Student: The target is a HotDog ACOT-type domain-containing protein from unclassified Sulfuricurvum.

Target sequence: MEKILALRGRVYPTDLNHMGGVFGGWIMSKMDKAASITVEGLVIGQAATVFVTDLHFKEPVKNGDIFTIYTTIDSIGRTSIRIHVDFNVRRRETNCECSVVDAIFTFVTVDEAHNKIAVLDVLRHDVEEDIREMARLGASTPRYAKK

Starting nanobody: QVQLQESGGGLVMTGGSLRLSCAVSGRSFSVLPYAWFRQAPGKEREFVSGMDRYGRSTYSADSVKDRFTISRDKTKNTVYLQMNSLKPEDTAVYYCAAKLSLTLRTIPDPSEYNYWGQGTQVTVSS

Structure prediction before any mutation:
């Protein structure tokens, strides 16, 4: 799966706690923004975040870190798109990029009345054929796998 | 809809080699990650070897690492498992599987996989 650089910035936390840590809510907000940008590249119209799963805080995010958030498409269901989000930081001391948080963000595609609509009905016409085939499979496949 | 059919199982002597095939029907061969699982009598189904949707990155369970190799042939829509240096503990029913999720985890769980073949028996004798 080809990953996408969806968001990059520096940690300038107005939200640091008194011990100098970055609030998890801030991290989650950046990850959601990164995933939503990726979904906007796939579909026309609106999509809403409905789940965050498989969340793993591996390392702390620190004041002054340069962060880079990569996204990949995990899977596409009938009305949903799942995005794997990988929050990376570059540490000043080591100049190494490392993954510090990752999770799966699930979006549903919705109309103006906030009713779920099929992903196939709103995919952009210029998405790669492999992405469109993922959507076709997701629309026709039961959720549960055989043991 | 994706359908998987395994073949190539059978009886083989310890130290021998065997190549399993998984024929994939349907138009989605090139978009899904494939894997092999196995299940010995009285045991849980376990991961053997898997690949990304491009067949470029492969990974195997520690117990079969360096002995088993997963591969594929796009022209035949077929996934293979080459098994070398076989041992009696490799005796199992081997299953070909494919999943809709493209995220690869270090230890894949069978519940992640959406499509399964019926399995092919491999028996390794002394």
């Amino acid at each position: 799966m080809e990953k996408i650089l969806a968001l990059r910035g520096r940690v300038y936390p107005t939200d640091l706690n008194h011990m100098g840590g970055v609030f998890g809510g801030w991290i989650m907000s950046k990850m959601d923004k990164a995933a939503s940008i990726t979904v906007e590249g796939l579909v026309i119209g609106q999509a809403a975040t409905v789940f965050v799963t498989d969340l793993h805080f591996k390392e702390p995010v620190k004041n002054g870190d340069i962060f880079t958030i990569y996204t990949t498409i995990d899977s596409i269901g009938r009305t949903s798109i799942r995005i794997h989000v990988d929050f990376n930081v570059r540490r000043r001391e080591t100049n190494c990029e490392c993954s510090v948080v990752d999770a799966i963000f699930t979006f549903v595609t919705v109309d103006e009345a906030h009713n779920k609509i099929a992903v196939l009905d709103v995919l952009r016409h210029d998405v790669e054929e492999d992405i469109r085939e993922m959507a076709r499979l997701g629309a026709s496949t039961p959720r549960y796998a055989k043991k | 809809q994706v359908q998987l059919q395994e073949s190539g199982g059978g009886l083989v002597m310890t130290g021998g080699s065997l190549r399993l095939s998984c024929a994939v029907s349907g138009r989605s061969f090139s978009v899904l990650p494939y894997a092999w699982f196995r299940q010995a009598p009285g045991k849980e189904r376990e991961f053997v070897s898997g690949m990304d949707r491009y067949g470029r990155s492969t990974y195997s369970a520690d117990s079969v690492k360096d002995r088993f190799t997963i591969s594929r042939d796009k022209t035949k829509n077929t996934v293979y498992l080459q098994m070398n240096s076989l041992k009696p503990e490799d005796t199992a029913v081997y299953y070909c599987a494919a999943k809709l999720s493209l995220t690869l985890r270090t230890i894949p769980d069978p519940s992640e996989y959406n499509y399964w073949g019926q399995g092919t028996q491999v028996t390794v004798s002394s």

None of these binders has been made or tested, so all structures and outcomes are predictions.

The first trial, numbering sequentially along each chain, is L102→Q/P110→A in the binder. Is it likely to harm binding?

Tutor: No, it is likely very beneficial, and becomes the running best. Q102 keeps leucine's backbone hydrogen bond with target D74 and its packing on M134, loses M1, and adds another bond to D74. A110 gives up only a glancing contact, though binder R105 loses its salt bridge to target D54. A polar residue may suit the D74 region better, but neither substitution is isolated.

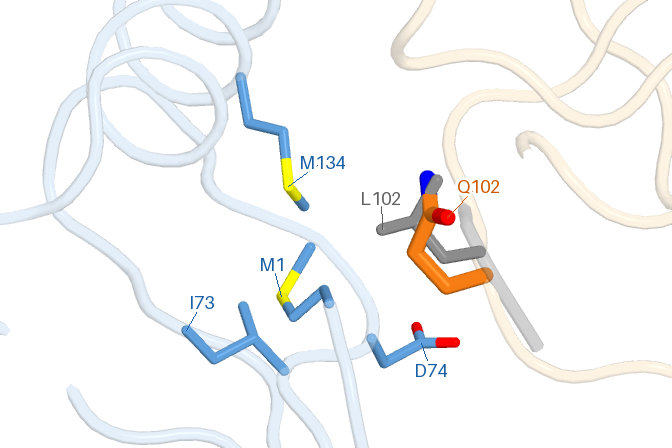
L102→Q near target M1, D74 and M134, with the old side chain gray, the new orange and target residues blue. Throughout, dashed lines are the polar contacts of just the one model drawn; only those that persist from model to model count as bonds in the text.

Student: What is the expected outcome of Y34→K/D109→N/S111→D against the running best?

Tutor: Likely improved, so all three carry forward. D111 forms a salt bridge with target K147 where serine had no stable partner, while binder S28 loses its hydrogen bond to target E133. The bridge may explain the gain, although positions 34 and 109, neither in steady contact, could act indirectly.

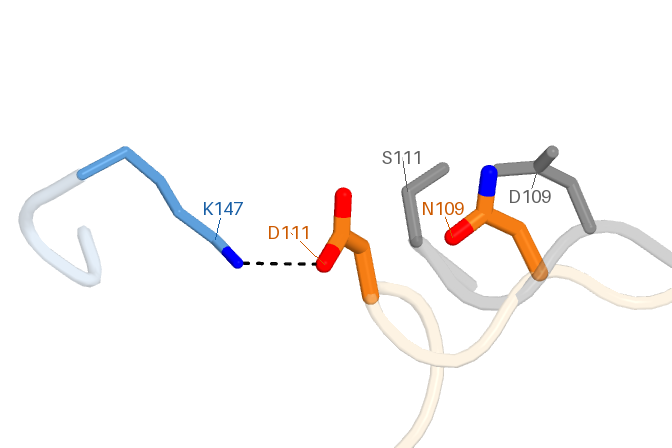
S111→D and D109→N with target K147.

Student: After V31→I/R53→F/L100→V, does the binder attach better?

Tutor: No, it is predicted to attach less well. I31 keeps valine's partners, but F53 replaces a salt bridge to target D130 with packing on M1 and D130. The shorter V100 loses leucine's packing on target L137 and T141. Either loss could matter.

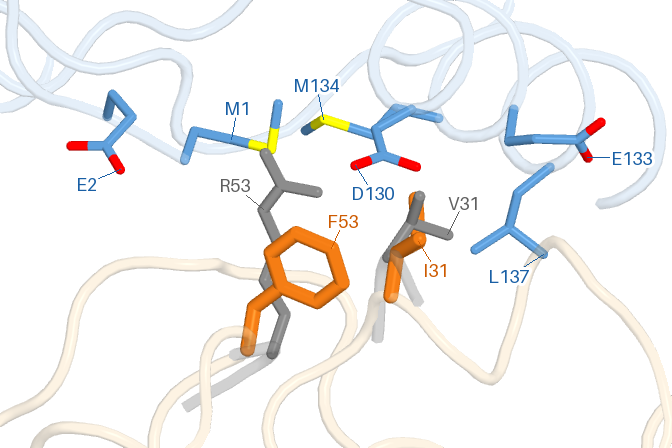
V31→I and R53→F near target M1, D130, E133 and M134.

Student: How does Y54→W/S101→N rate: helps, hurts or neutral?

Tutor: It hurts, by prediction. W54 rests against target M1 as tyrosine does, but N101 loses serine's hydrogen bond to target D74. Binder R53 also trades its salt bridge with target D130 for other contacts, which apparently do not compensate.

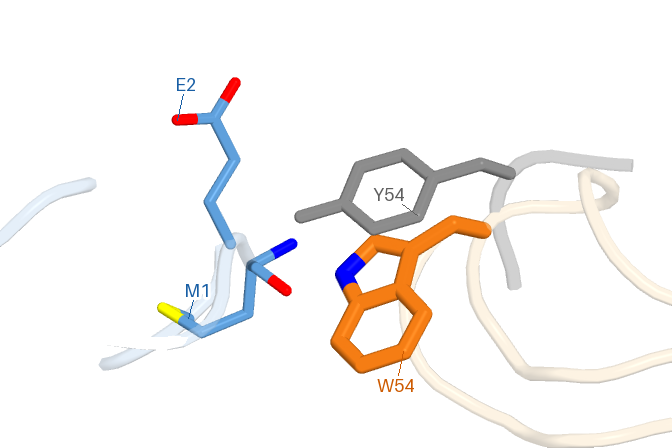
Y54→W near target M1 and E2.

Student: Does S28→P/L32→I/T103→S bring stronger binding than the running best?

Tutor: No, predicted binding weakens greatly. In the running best, S28 and L32 lie against target L137, and T103 hydrogen-bonds to target D74. The variant cannot be placed reliably, so its contacts offer no explanation.

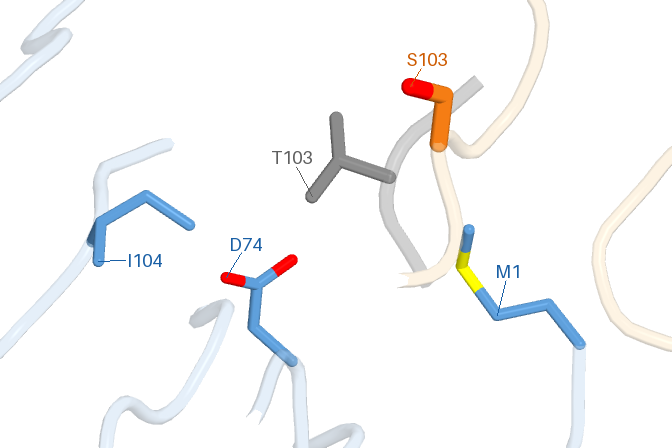
T103→S, overlaid on the earlier design's pose, near target M1, D74 and I104.

Student: Is S30→K/Q102→S likely to be harmful?

Tutor: Yes, likely very harmful. K30 turns a hydrogen bond with target D130 into a salt bridge, but binder R53 loses its own bridge there. S102 still bonds to target D74 yet no longer reaches M134, which suggests that length matters at 102 as well as polarity.

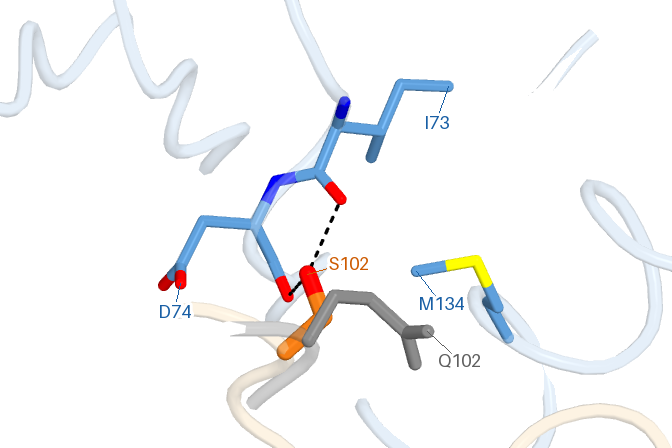
Q102→S near target I73, D74 and M134.

Student: What should I expect from L32→Y/D52→E/L100→F?

Tutor: Binding is likely severely impaired. Both leucines originally contact target L137, while binder D52 only grazes target M1. Aromatic rings may be too bulky around L137, but there is no dependable bound structure to show it.

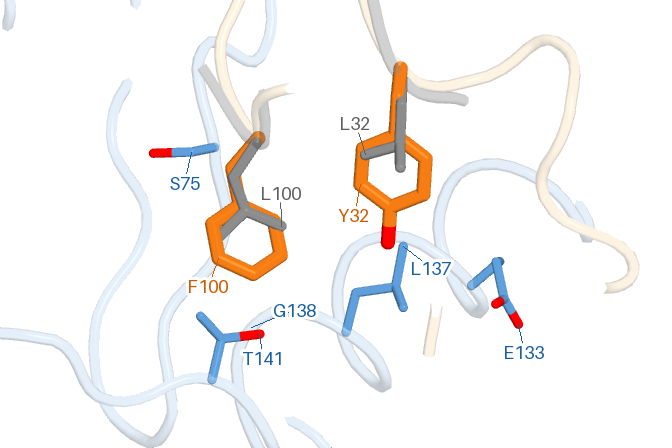
L100→F and L32→Y, overlaid on the earlier design's pose, near target L137, G138 and T141.

Student: Can you say whether Y54→W/Q102→R/Y115→H makes the binder attach better?

Tutor: It is expected to attach far less well. The original residues meet target M1, D74 and M134, and binder Y115 hydrogen-bonds to target T141. Where their replacements sit is uncertain, so no single substitution can be blamed.

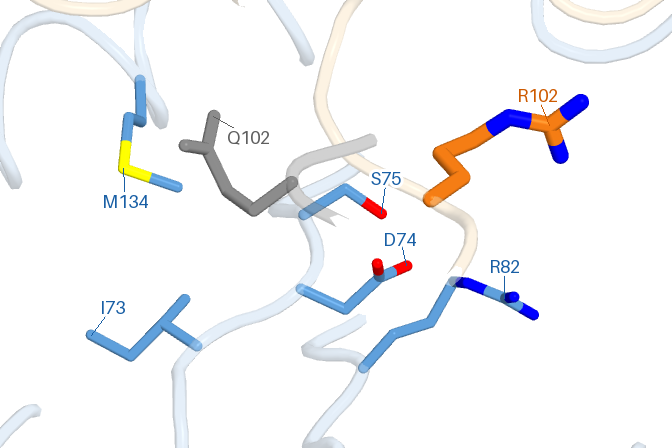
Q102→R, overlaid on the earlier design's pose, near target D74, R82 and M134.

Student: Does Y54→R/R56→Y help, hurt or make no difference?

Tutor: It is about neutral in the predictions, so the running best stays. R54 leaves target M1 for a salt bridge with E128, while Y56 picks up M1, where the old arginine had no steady contact. Tyrosine packing seems simply to move between positions.

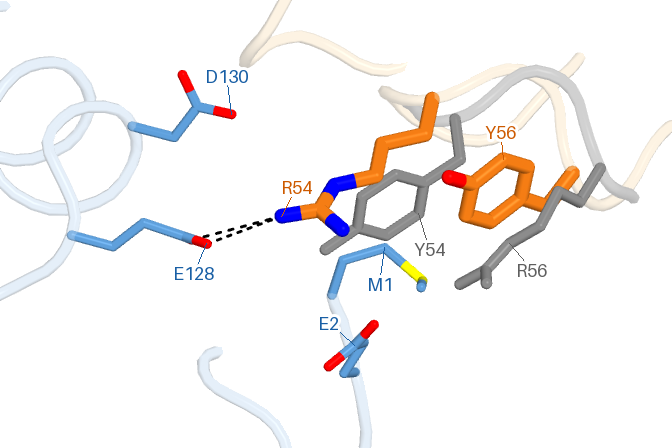
Y54→R and R56→Y near target M1, E2, E128 and D130.

Student: Does Y54→W/L100→S strengthen binding?

Tutor: No, modelled binding weakens. W54 retains the contact with target M1, but the small, polar S100 loses leucine's packing on target L137 and T141. Binder Y115 also loses its bond to T141, as in the variant with V100. Both results suggest that leucine fills this spot better.

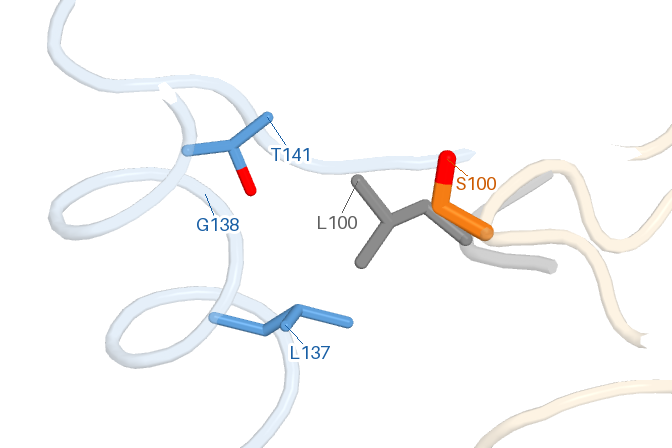
L100→S near target L137, G138 and T141.

Student: Is Q102→L/D111→S likely to damage binding?

Tutor: Yes, the predicted damage is large. Both positions return to their starting residues. L102 regains target M1 but drops the extra hydrogen bond to D74, and S111 loses the salt bridge to target K147. This supports the two earlier substitutions without separating their contributions.

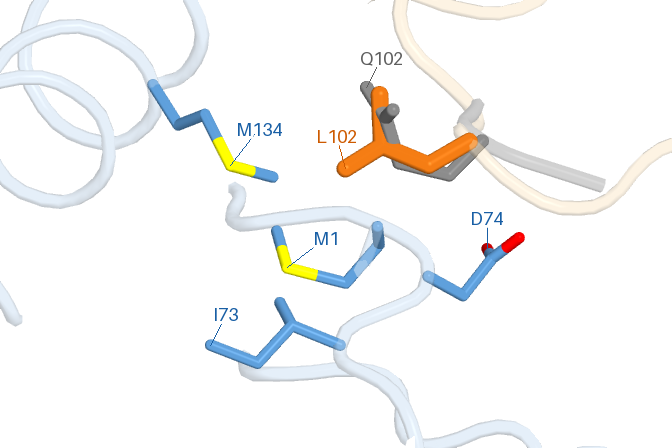
Q102→L near target M1, D74 and M134.

Student: How is R56→F/S101→D expected to compare with the running best?

Tutor: Likely much worse. R56 has no stable partner at this stage, whereas S101 hydrogen-bonds to target D74. An aspartate there could repel D74, though this remains an inference because the variant has no trustworthy placement.

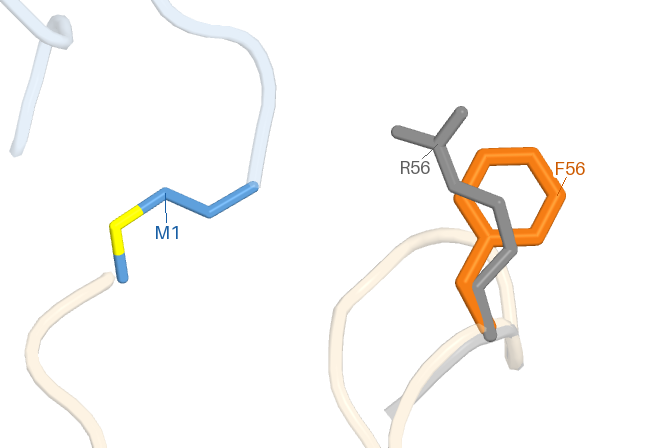
R56→F, overlaid on the earlier design's pose, near target M1.

Student: With L32→F/S101→G/Y115→F, does the binder attach better than before?

Tutor: No, predicted attachment is far poorer. The substitutions remove the hydroxyls that bond to target D74 and T141, and enlarge the side chain beside target L137. Each is a plausible cost, but the new contacts cannot be established.

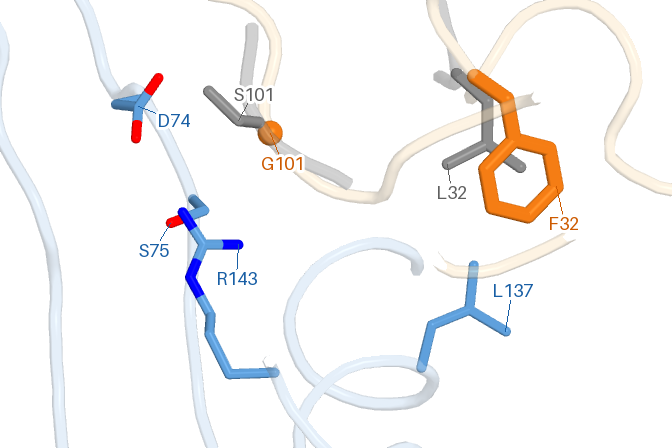
S101→G and L32→F near target D74, S75 and L137.

Student: How would you rate Y54→K/T103→N?

Tutor: It is predicted to help, and becomes the running best. K54 exchanges packing on target M1 for a salt bridge with D130. N103 keeps one of threonine's two bonds to target D74, and binder Q102 also loses one there. However, binder R105 gains a salt bridge to D74, plus packing and a hydrogen bond with target H84. Better charge pairing may outweigh the lost bonds.

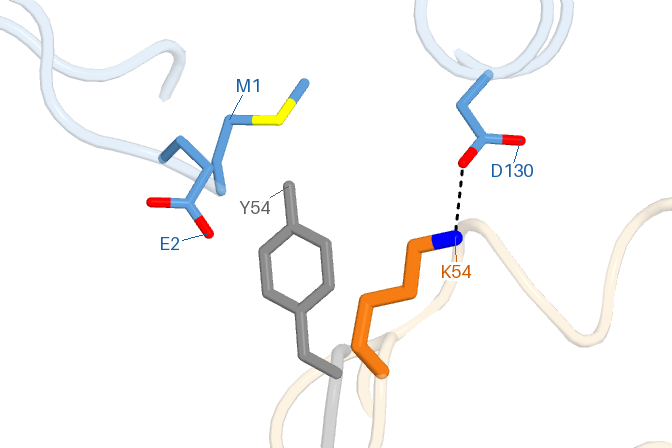
Y54→K near target M1, E2 and D130.

Student: Does R27→I/S101→T give stronger binding than that design?

Tutor: No, computed binding weakens. I27 removes a positive charge near target R136, keeps E133 and adds L137. T101, however, only rests against target D74, without serine's hydrogen bond, and binder K54 loses its bridge to target D130. Those polar losses may dominate.

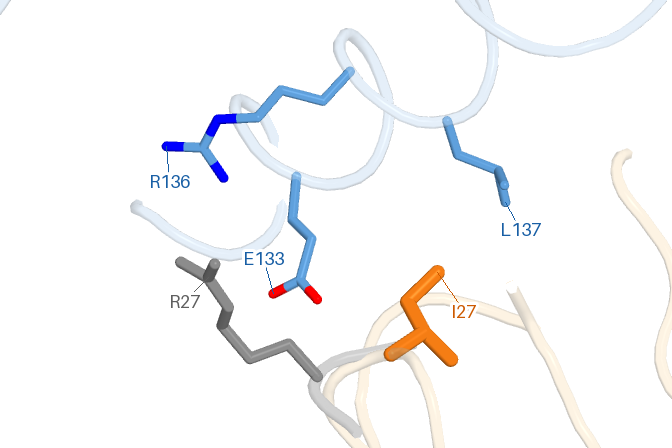
R27→I near target E133, R136 and L137.

Student: Is V31→M/L32→I likely to be harmful?

Tutor: Yes, likely very harmful. V31 normally nestles against target D130, E133 and M134, and L32 against target L137. This helical surface may tolerate extra length or different branching poorly, but no reliable complex emerges to confirm it.

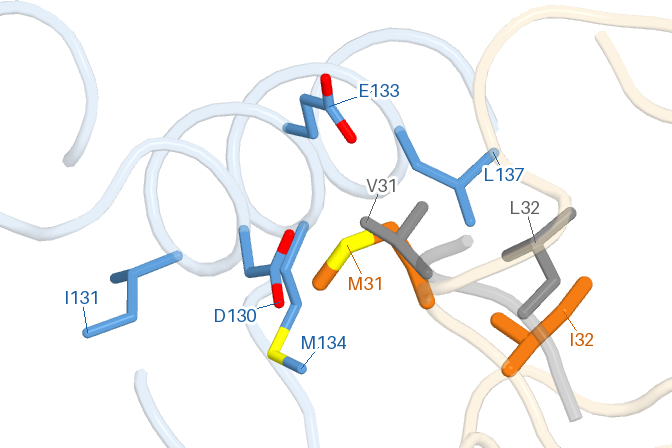
V31→M and L32→I near target D130, E133, M134 and L137.

Student: What is the expected outcome of V31→I/N114→G?

Tutor: Likely greatly impaired. I31 keeps valine's partners and adds target L137, while position 114 only brushes the target before and after. Binder S28 loses L137, and binder R105 shifts its salt bridge from target D74 to target D102. These changes do not clearly explain so large a drop.

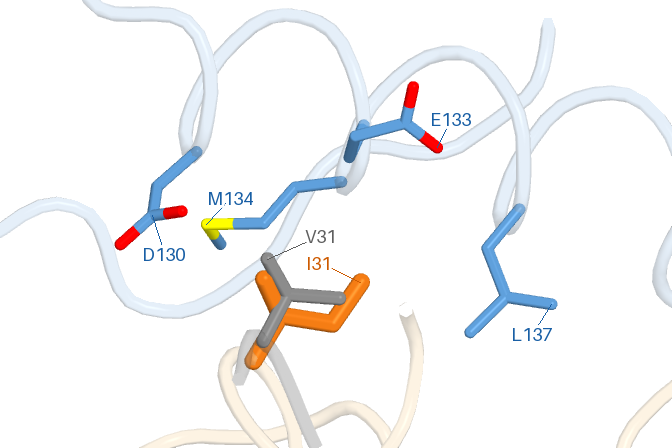
V31→I near target D130, E133, M134 and L137.

Student: Which design is best overall?

Tutor: The one carrying Y34→K/Y54→K/L102→Q/T103→N/D109→N/P110→A/S111→D. It is predicted to bind far better than the start, with a confidently modelled interface.

Final sequence: QVQLQESGGGLVMTGGSLRLSCAVSGRSFSVLPKAWFRQAPGKEREFVSGMDRKGRSTYSADSVKDRFTISRDKTKNTVYLQMNSLKPEDTAVYYCAAKLSQNLRTIPNADEYNYWGQGTQVTVSS

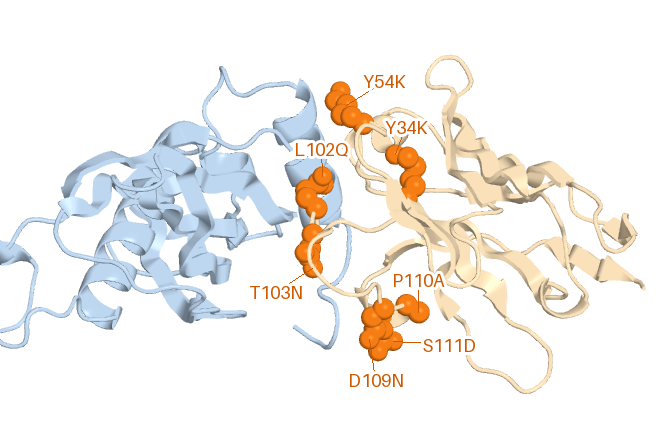
The final complex, with the target pale blue, the binder pale orange and side chains that differ from the start as orange spheres.

Student: What does this target want from a binder?

Tutor: The predictions favor polar CDR3 partners for the target strand bearing D74: a small hydroxyl at S101, glutamine at 102 to bond through its backbone while reaching target M134, N103 with its backbone bond, and a positive R105.

Around target D130, they favor a hydrogen bond from binder S30 and positive charges at R53 and K54 in CDR2, with binder R56 pairing with target E2. Along the target helix through E133, M134 and L137, they favor closely fitting aliphatic side chains at binder V31, L32 and L100, with the Y115 hydroxyl reaching target T141. Binder D111 is retained, although its salt bridge is not among the final contacts.

They disfavor resizing or rebranching those aliphatic residues, replacing S101, putting leucine, serine or arginine at 102, and removing the charge at 53. Because every trial combines substitutions, each preference is an inference.